Reading a minibinder's interface with profilin

Our starting design is a helical minibinder of 73 residues, modelled against profilin, an actin-binding protein, from Heteroconchia.

Target sequence: MSWEAYVKGQLMTPGDMASAGIYGLDGGEWSREGPIKPLPTEITRLIAIIQGKETDFNSIRLGGMSFLYITHDPQEGCITLNRINAPSDEEKYVCCGYLSKGCFIFGAVVGNWRMGNCSKVSCRLRDYLKQVGY

Starting design: SKKMQKKIKKSLKKIKKKAKKKGFSKYKIIRILIKAIRKYEKIYKKEFPDEKDEADDFFNSLRFNAVNDTLDD

This is the structural model for those sequences.
């Protein structure tokens, strides 16, 4: 199964996401759908925050968009962000990231979490990939 | 429970009003609200452990509104 199939079939559709991606621990993009296009260094910064290696949570940017750090949990391996300065309500992304053994899963929804909760779907894929060695 | 959710919403509204009266910046107000939401989420999930999905939806909505409503002020 390709990484594109995981993003399209396991994140975008089931999560009703506006944007999603899977990245290697070096921040390299394995596959991505949607308008949020993080740079490799931006991904490795999110990973470092989750791991407790980075303590400065100010000025988080992902692909030219600005985000507010909300929370992270190093035991769960996750981080949550909200976009700020969005040009419209349709771009007020709420984002989560889940760290696996060998990859990082990113997902984003617009507004109300009730339409397929970004965290639930992303966490399920992370747990599955971790179980099968990723 | 819906009753606890209503109490939490009322409390956050009061916290925001108090912070605005003190003249705090929008970002400081958001930080205060996020801290309060984190405390309420911990208490709520301990009291209602069988409501994980409903609790997650409720608190995710509170965080979204805290950020976006405050920035729109």
């Amino acid at each position: 199964m390709s990484w594109e199939a995981y993003v399209k079939g396991q994140l975008m559709t089931p999560g009703d996401m506006a944007s999603a991606g899977i990245y290697g621990l070096d921040g390299g993009e394995w596959s991505r759908e949607g308008p949020i296009k993080p740079l490799p260094t931006e991904i490795t910064r999110l990973i470092a925050i989750i791991q407790g290696k980075e303590t400065d949570f100010n000025s988080i940017r992902l692909g030219g968009m600005s985000f507010l750090y909300i929370t992270h949990d190093p035991q769960e391996g996750c981080i949550t962000l909200n976009r700020i300065n969005a040009p419209s309500d349709e771009e007020k992304y709420v984002c989560c990231g889940y760290l696996s053994k060998g990859c990082f899963i990113f997902g984003a929804v617009v507004g109300n979490w009730r339409m397929g909760n970004c965290s639930k779907v992303s966490c399920r894929l992370r747990d599955y990939l971790k179980q099968v060695g990723y | 429970s819906k009753k606890m959710q209503k109490k939490i919403k009322k409390s956050l509204k009061k916290i925001k009003k108090k912070a605005k009266k003190k003249g705090f910046s929008k970002y400081k107000i958001i930080r205060i609200l996020i801290k309060a939401i984190r405390k309420y989420e911990k208490i709520y999930k301990k009291e209602f452990p069988d409501e994980k999905d409903e609790a997650d939806d409720f608190f995710n909505s509170l965080r979204f509104n805290a950020v976006n409503d405050t920035l729109d002020d």

The binder's second helix rests Ile30 and Ile34 on the target's strand residues Leu68 and Ile70, while its Arg38 hydrogen-bonds to the Ile70 backbone. From the third helix, Arg63, Phe64, Val67, Asn68 and Leu71 lie across the target's sheet and neighbouring loops, and Asp53 and Asp72 form salt bridges with the target's Lys120 and Lys92. Structures and effects on binding alike are computed, not measured. Each design alters the best so far, which we call the working design.

With Asp57 to Glu, Arg63 to Tyr and Asn68 to His, is the binder predicted to be less sticky? No, much stickier, and this becomes the working design. Glu57, like the aspartate, has no steady partner. Tyr63 still lies on the target's Ile70 and His68 on its Lys92, while the binder's Arg38 gains contact with Tyr69. Rings may cover these nonpolar stretches of side chain better, though the changes share the credit.

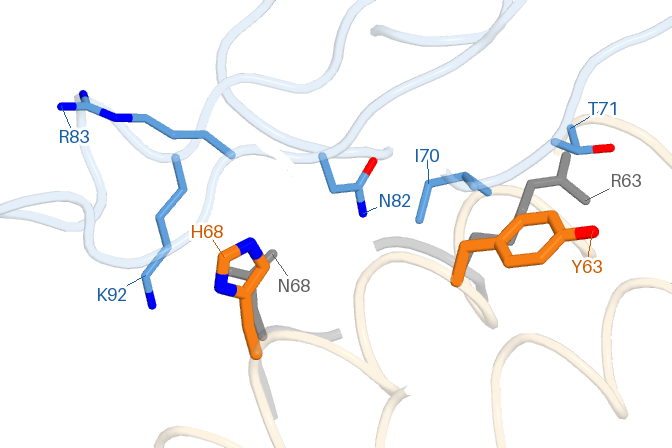
Arg63 to Tyr and Asn68 to His near the target's Ile70 and Lys92, with old side chains gray, new ones orange and target residues blue. The close-ups each come from a single predicted structure, whose polar contacts are dashed; some don't hold up in repeat predictions, and the text doesn't count them.

Do Ile30 to Thr, Tyr63 to Arg and Phe64 to Leu make a tighter or a looser predicted binder? Far looser, with no reliable placement on the target. Ile30 only grazed the target's Leu68, but Tyr63 covered Ile70 and Phe64 nestled among Lys92, Val94, Gly111 and Asn112. Losing both rings is a plausible cause.

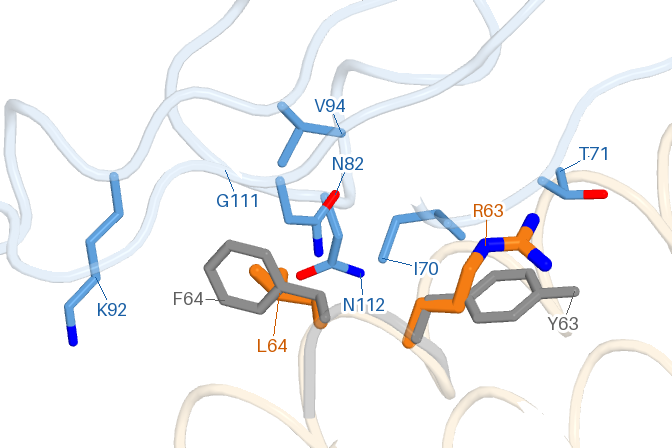
Phe64 to Leu and Tyr63 to Arg, overlaid on the earlier pose near the target's Ile70, Lys92 and Val94.

Which way do Arg38 to Leu, Asp53 to Thr and Phe64 to Met shift predicted affinity? Sharply downward, leaving the binder's position uncertain. Leucine cannot donate arginine's hydrogen bond to the target's Ile70, threonine has no charge for Lys120, and methionine lacks a flat ring. Any of these could matter.

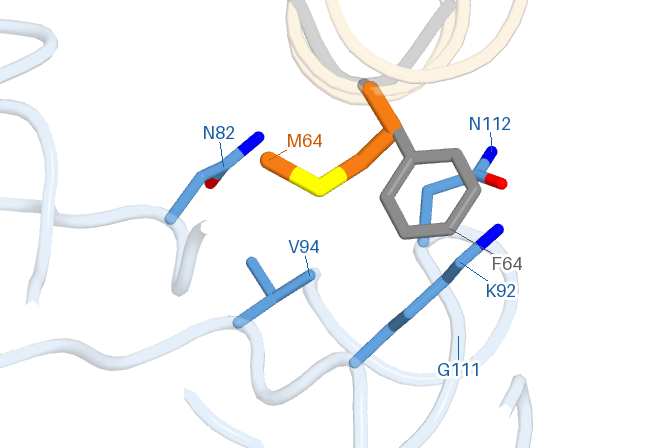
Phe64 to Met, overlaid on the earlier pose near the target's Lys92, Val94 and Gly111.

Does Asn60 to Gly hurt predicted binding? No, it is essentially neutral, and we keep the asparagine. Asn60 lay against the target's Met115, which glycine scarcely reaches. The binder's Tyr27 also loses a hydrogen bond to Asn85, and Arg38 its contact with Tyr69, so these interactions seem dispensable here.

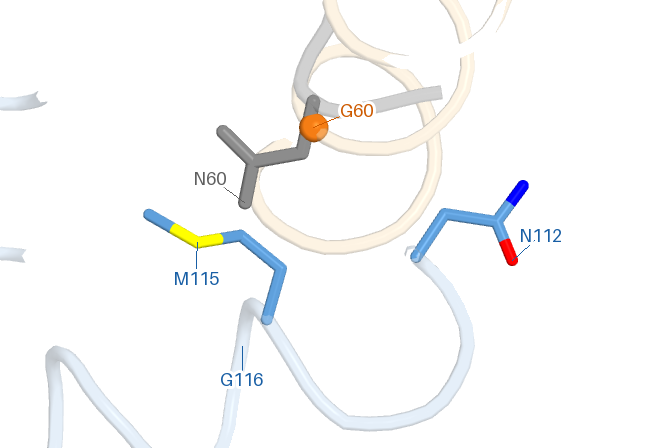
Asn60 to Gly beside the target's Asn112, Met115 and Gly116.

Is Ile30 to Trp expected to give a stronger binder, a weaker one, or no change? A much weaker one, with no dependable bound arrangement. Isoleucine only brushed the target's Leu68, but a light contact need not mean spare room. The bulky indole may crowd the interface or the binder's own helices.

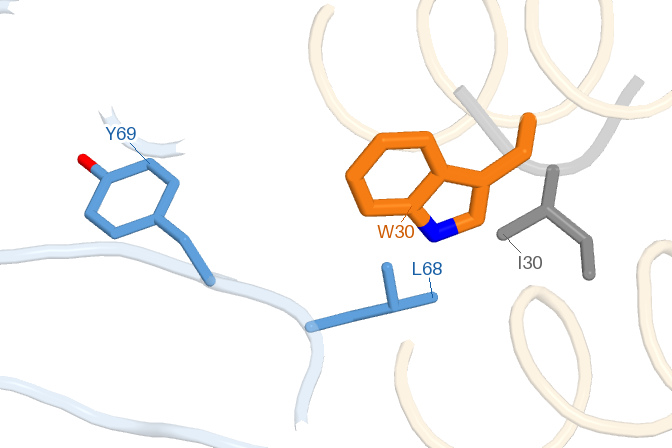
Ile30 to Trp beside the target's Leu68 and Tyr69.

Where do Tyr63 to Trp and Phe64 to Tyr leave predicted binding, relative to the working design? Far behind, without a convincing fit. Both positions stay aromatic, yet one puts a larger ring over the target's Ile70 and the other brings a hydroxyl toward Val94 and Gly111. Exact shape may count for more than aromatic character.

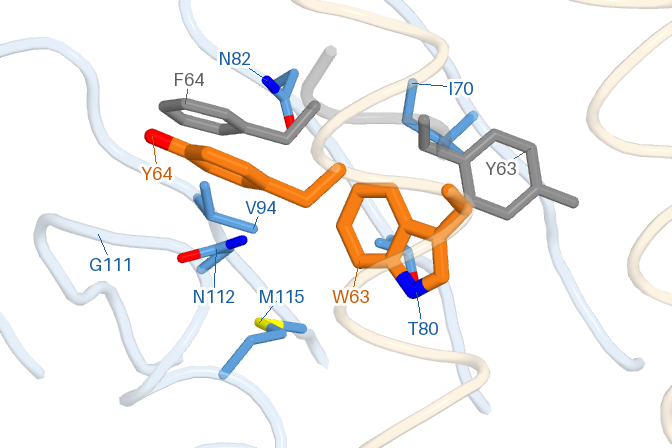
Phe64 to Tyr and Tyr63 to Trp near the target's Ile70, Val94 and Gly111.

With Arg38 to Lys and Leu71 to Arg, does the modelled binder become less sticky? Yes, much less. Lys38 keeps the hydrogen bond to the target's Ile70 and touches Thr71 in place of Tyr69. The binder's Arg71 gives up leucine's contact with the target's Ile84, a greasy partner poorly suited to a charge. Either change could be responsible.

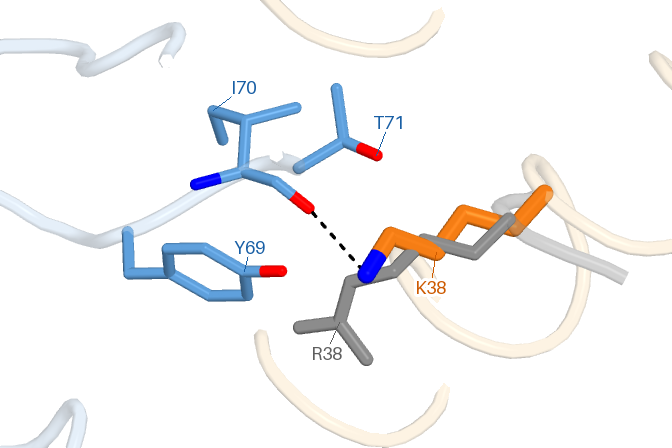
Arg38 to Lys beside the target's Tyr69, Ile70 and Thr71.

Do Lys21 to Ser and Asp53 to Trp tighten or loosen predicted binding? They tighten it greatly, and both enter the working design. Position 21, in the first helix, has no steady target contact either way. Trp53 trades the salt bridge for broad contact with Ser119, Lys120 and Cys123 on a target helix, the likelier source of the gain, though it is not tested alone. The binder's Lys52 now pairs with the target's Glu76 and Phe64 reaches Met115, while Tyr27, Ile34 and Arg38 let go of Asn85, Ile70 and Tyr69, respectively.

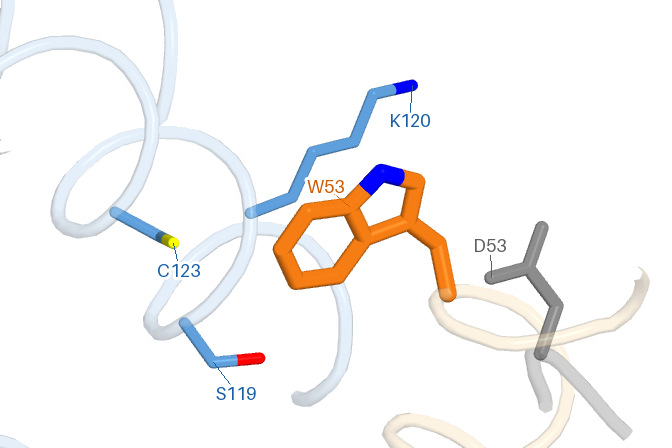
Asp53 to Trp beside the target's Ser119, Lys120 and Cys123.

In which direction do Glu57 to Ile and Asn60 to Leu move expected affinity? Steeply down, and the binder finds no trustworthy position. In the working design, Glu57 now rests on the target's Gly116, and Asn60 hydrogen-bonds to the Met115 backbone. Since glycine was tolerated at 60 earlier, awkward branched side chains may matter more than the lost bond.

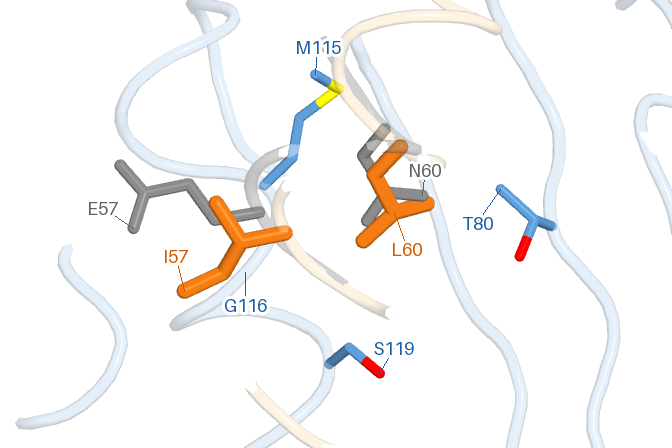
Asn60 to Leu and Glu57 to Ile near the target's Met115, Gly116 and Ser119.

Would Tyr63 to Gln harm predicted binding? Yes, severely, with no clear docking left. This change stands alone, so the loss belongs to position 63. A flexible, polar amide is probably a poor substitute for a broad ring over the target's Ile70.

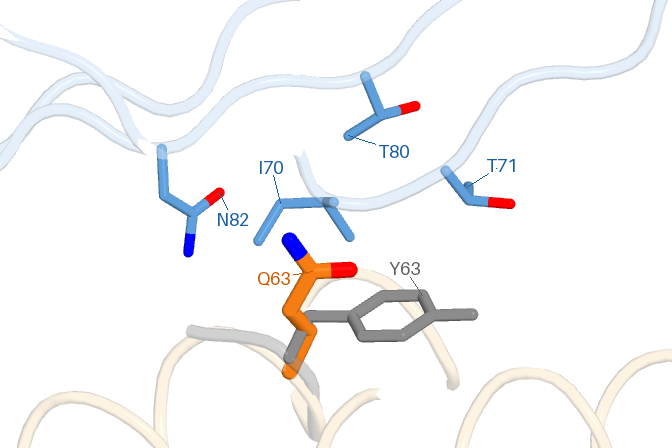
Tyr63 to Gln, overlaid on the earlier pose near the target's Ile70 and Thr71.

Where would you sort Phe64 to Arg with Leu71 to Ile: stronger, weaker or unchanged? Much weaker by prediction, and not reliably placed. Leu71 was only skimming the target's Ile84. Suspicion falls more on position 64, where a positive charge would sit beside the target's Val94, Met115 and like-charged Lys92.

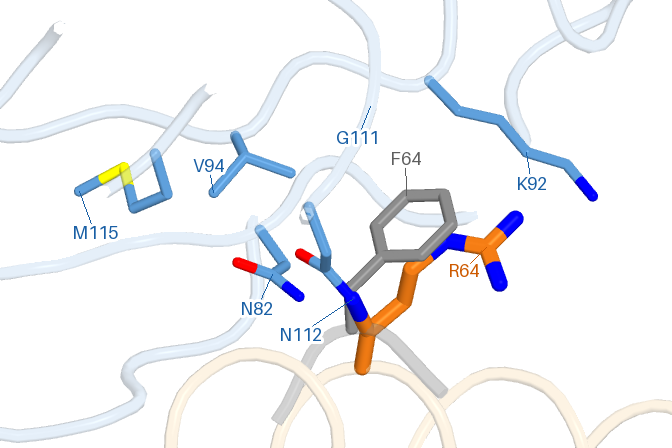
Phe64 to Arg among the target's Lys92, Val94 and Met115.

How does a design with Trp53 to Met, Asp56 to Ser and Val67 to Leu stand in predicted binding? Well behind the working design. Met53 holds none of tryptophan's partners, Ser56 loses a faint touch on the target's Ser119, and Leu67 moves from the target's Leu68 to Ile84. The binder's Lys52 and Phe64 also release Glu76 and Met115. New contacts from the second helix apparently do not compensate.

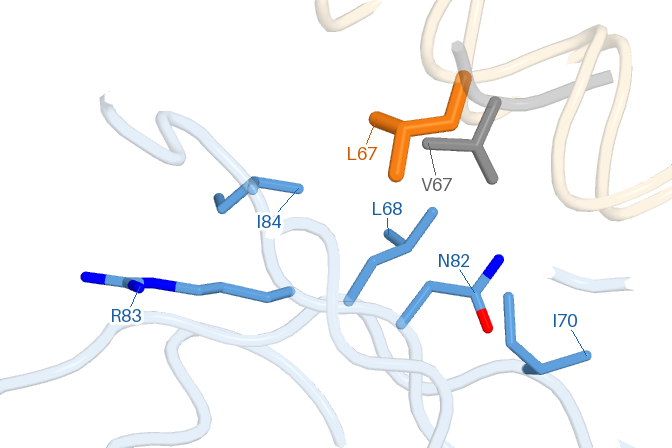
Val67 to Leu near the target's Leu68 and Ile84.

Do Lys52 to Ser, Glu57 to Asp and His68 to Asn make the binder less sticky in the model? Yes, by a wide margin. Ser52 cannot form the salt bridge to the target's Glu76, and the shorter Asp57 leaves Gly116. Asn68 still touches Lys92 but lacks the hydrogen bond that histidine now makes to the target's Arg83 backbone. Contacts regained elsewhere, including with Ile70 and Ile84, seem not to offset this.

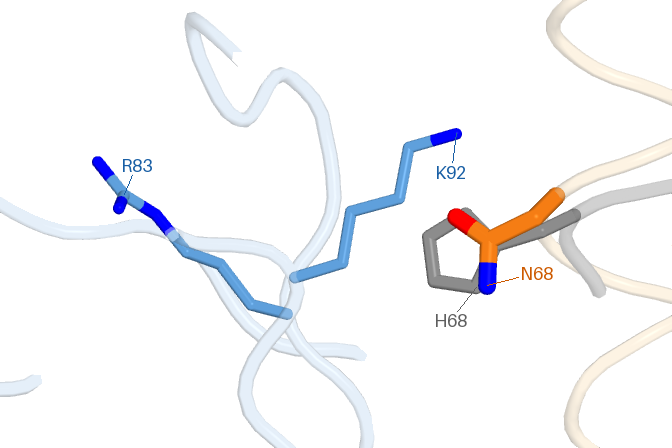
His68 to Asn beside the target's Arg83 and Lys92.

Is the predicted hold tighter or looser with Arg38 to Leu, Ser61 to Thr and Leu71 to Tyr? Far looser, with no settled placement. Leucine again forfeits the hydrogen bond to the target's Ile70. The other changes add bulk where the binder only grazed Met115 and Ile84, so crowding may contribute.

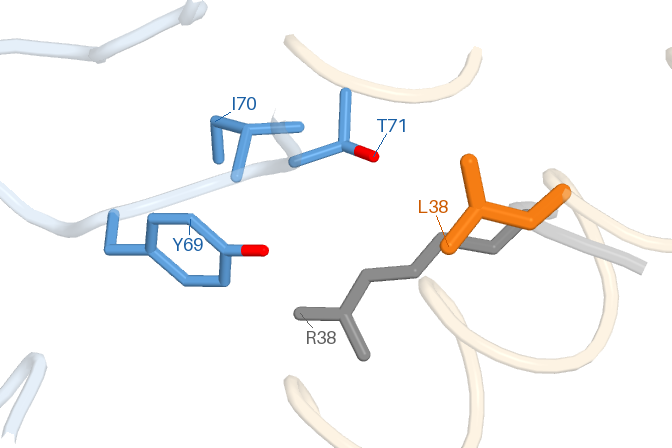
Arg38 to Leu beside the target's Tyr69, Ile70 and Thr71.

Which way does predicted affinity go with Trp53 to Asp, Asp56 to Asn and His68 to Asn? Far down. Asp53 restores the salt bridge to the target's Lys120 but covers neither Ser119 nor Cys123. Asn56 has no steady partner, Asn68 misses the Arg83 backbone, and the binder's Lys52 parts from Glu76. We cannot divide the loss among these changes.

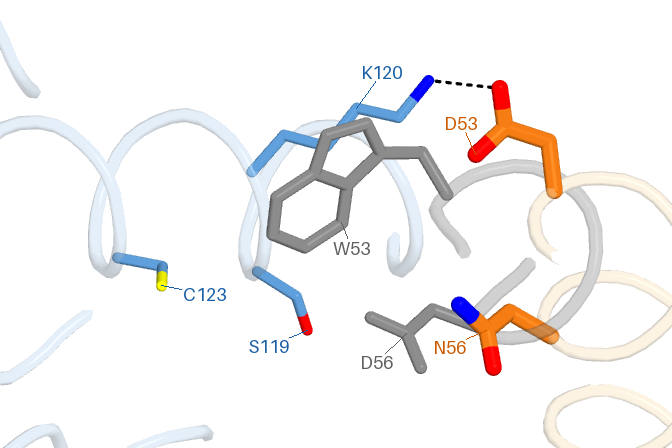
Trp53 to Asp and Asp56 to Asn near the target's Ser119, Lys120 and Cys123.

Is Phe64 to Asp expected to hurt binding? Yes, badly, and no credible complex emerges. Although the target's Lys92 offers an opposite charge, the ring also covered Val94, Gly111, Asn112 and Met115. A short carboxylate probably leaves that space unfilled and is costly to take out of water.

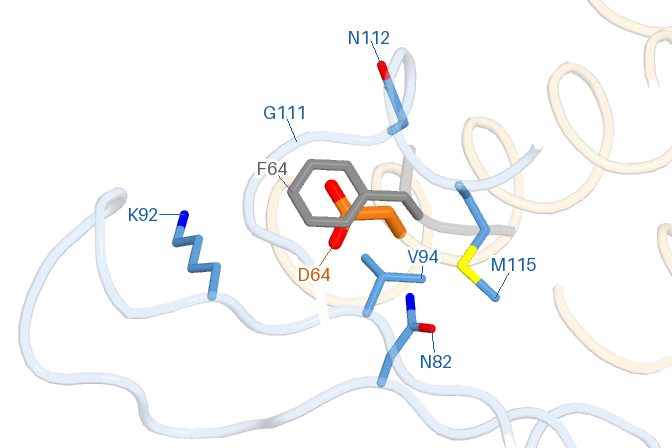
Phe64 to Asp among the target's Lys92, Val94, Gly111 and Met115.

Does His68 to Asn, by itself, belong with the stronger, weaker or unchanged predicted binders? With the weaker, by a large margin. Contact with the target's Lys92 survives, but the hydrogen bond to Arg83 goes, and the binder's Phe64 slips off Met115. Histidine's reach seems to help seat the third helix, and this change alone might explain both earlier losses that included it.

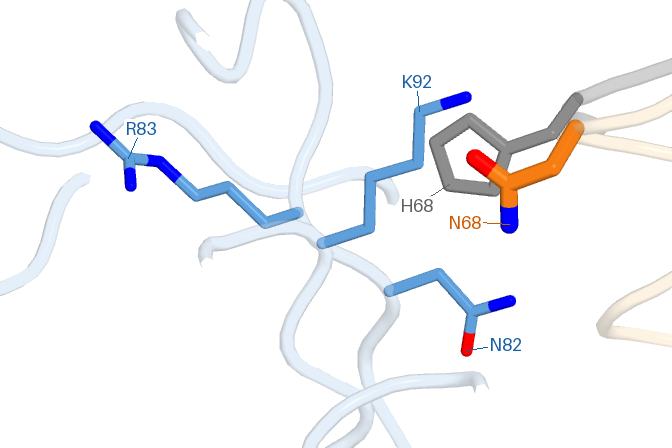
His68 to Asn near the target's Asn82, Arg83 and Lys92.

Where does Asp56 to Gln stand against the working design in predicted binding? Clearly ahead, so it is carried forward. Aspartate hardly reached the target's Ser119, whereas the longer, neutral glutamine rests against it. The binder's Asn60 gains a hydrogen bond to the same serine, and Tyr63 extends onto the target's Thr71, suggesting a closer fit along the helix.

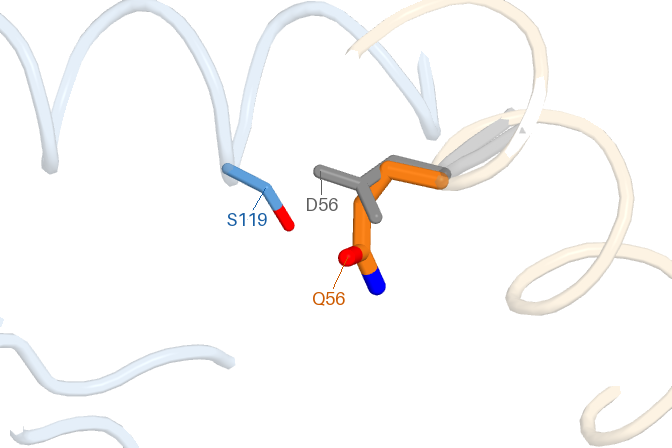
Asp56 to Gln beside the target's Ser119.

This design is the best overall, predicted to bind far better than the start, with a confidently modelled interface. It carries Lys21 to Ser, Asp53 to Trp, Asp56 to Gln, Asp57 to Glu, Arg63 to Tyr and Asn68 to His.

Final design: SKKMQKKIKKSLKKIKKKAKSKGFSKYKIIRILIKAIRKYEKIYKKEFPDEKWEAQEFFNSLYFNAVHDTLDD

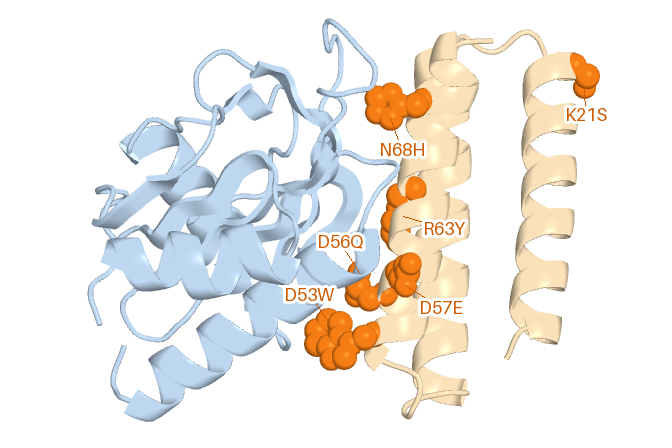
The final complex, with the target pale blue, the binder pale orange and side chains that differ from the start as orange spheres.

What, then, does this profilin want? The predictions favor a binder whose third helix lays well-fitted rings on the target: Tyr63 over Ile70 and Thr71, Phe64 among Lys92, Val94, Gly111 and Met115, and His68 within hydrogen-bonding reach of the Arg83 backbone. Single changes support each of these. Along the target's helix, they favor a broad Trp53 over Ser119 to Cys123, the long, neutral Gln56 at Ser119, and polar Glu57 and Asn60 by Gly116 and Met115, although glycine at 60 was tolerated in an earlier design.

Around this core, the binder's Arg38 bonds to the Ile70 backbone, Val67 rests on the target's Leu68, and Lys52 and Asp72 pair with Glu76 and Lys92. The individual worth of these contacts remains untested. The predictions argue against tryptophan at 30, glutamine at 63, aspartate at 64 and asparagine at 68. More tentatively, they discourage any other replacement of the rings at 53, 63 and 64, branched greasy side chains at 57 and 60 together, and giving up Arg38 or Leu71.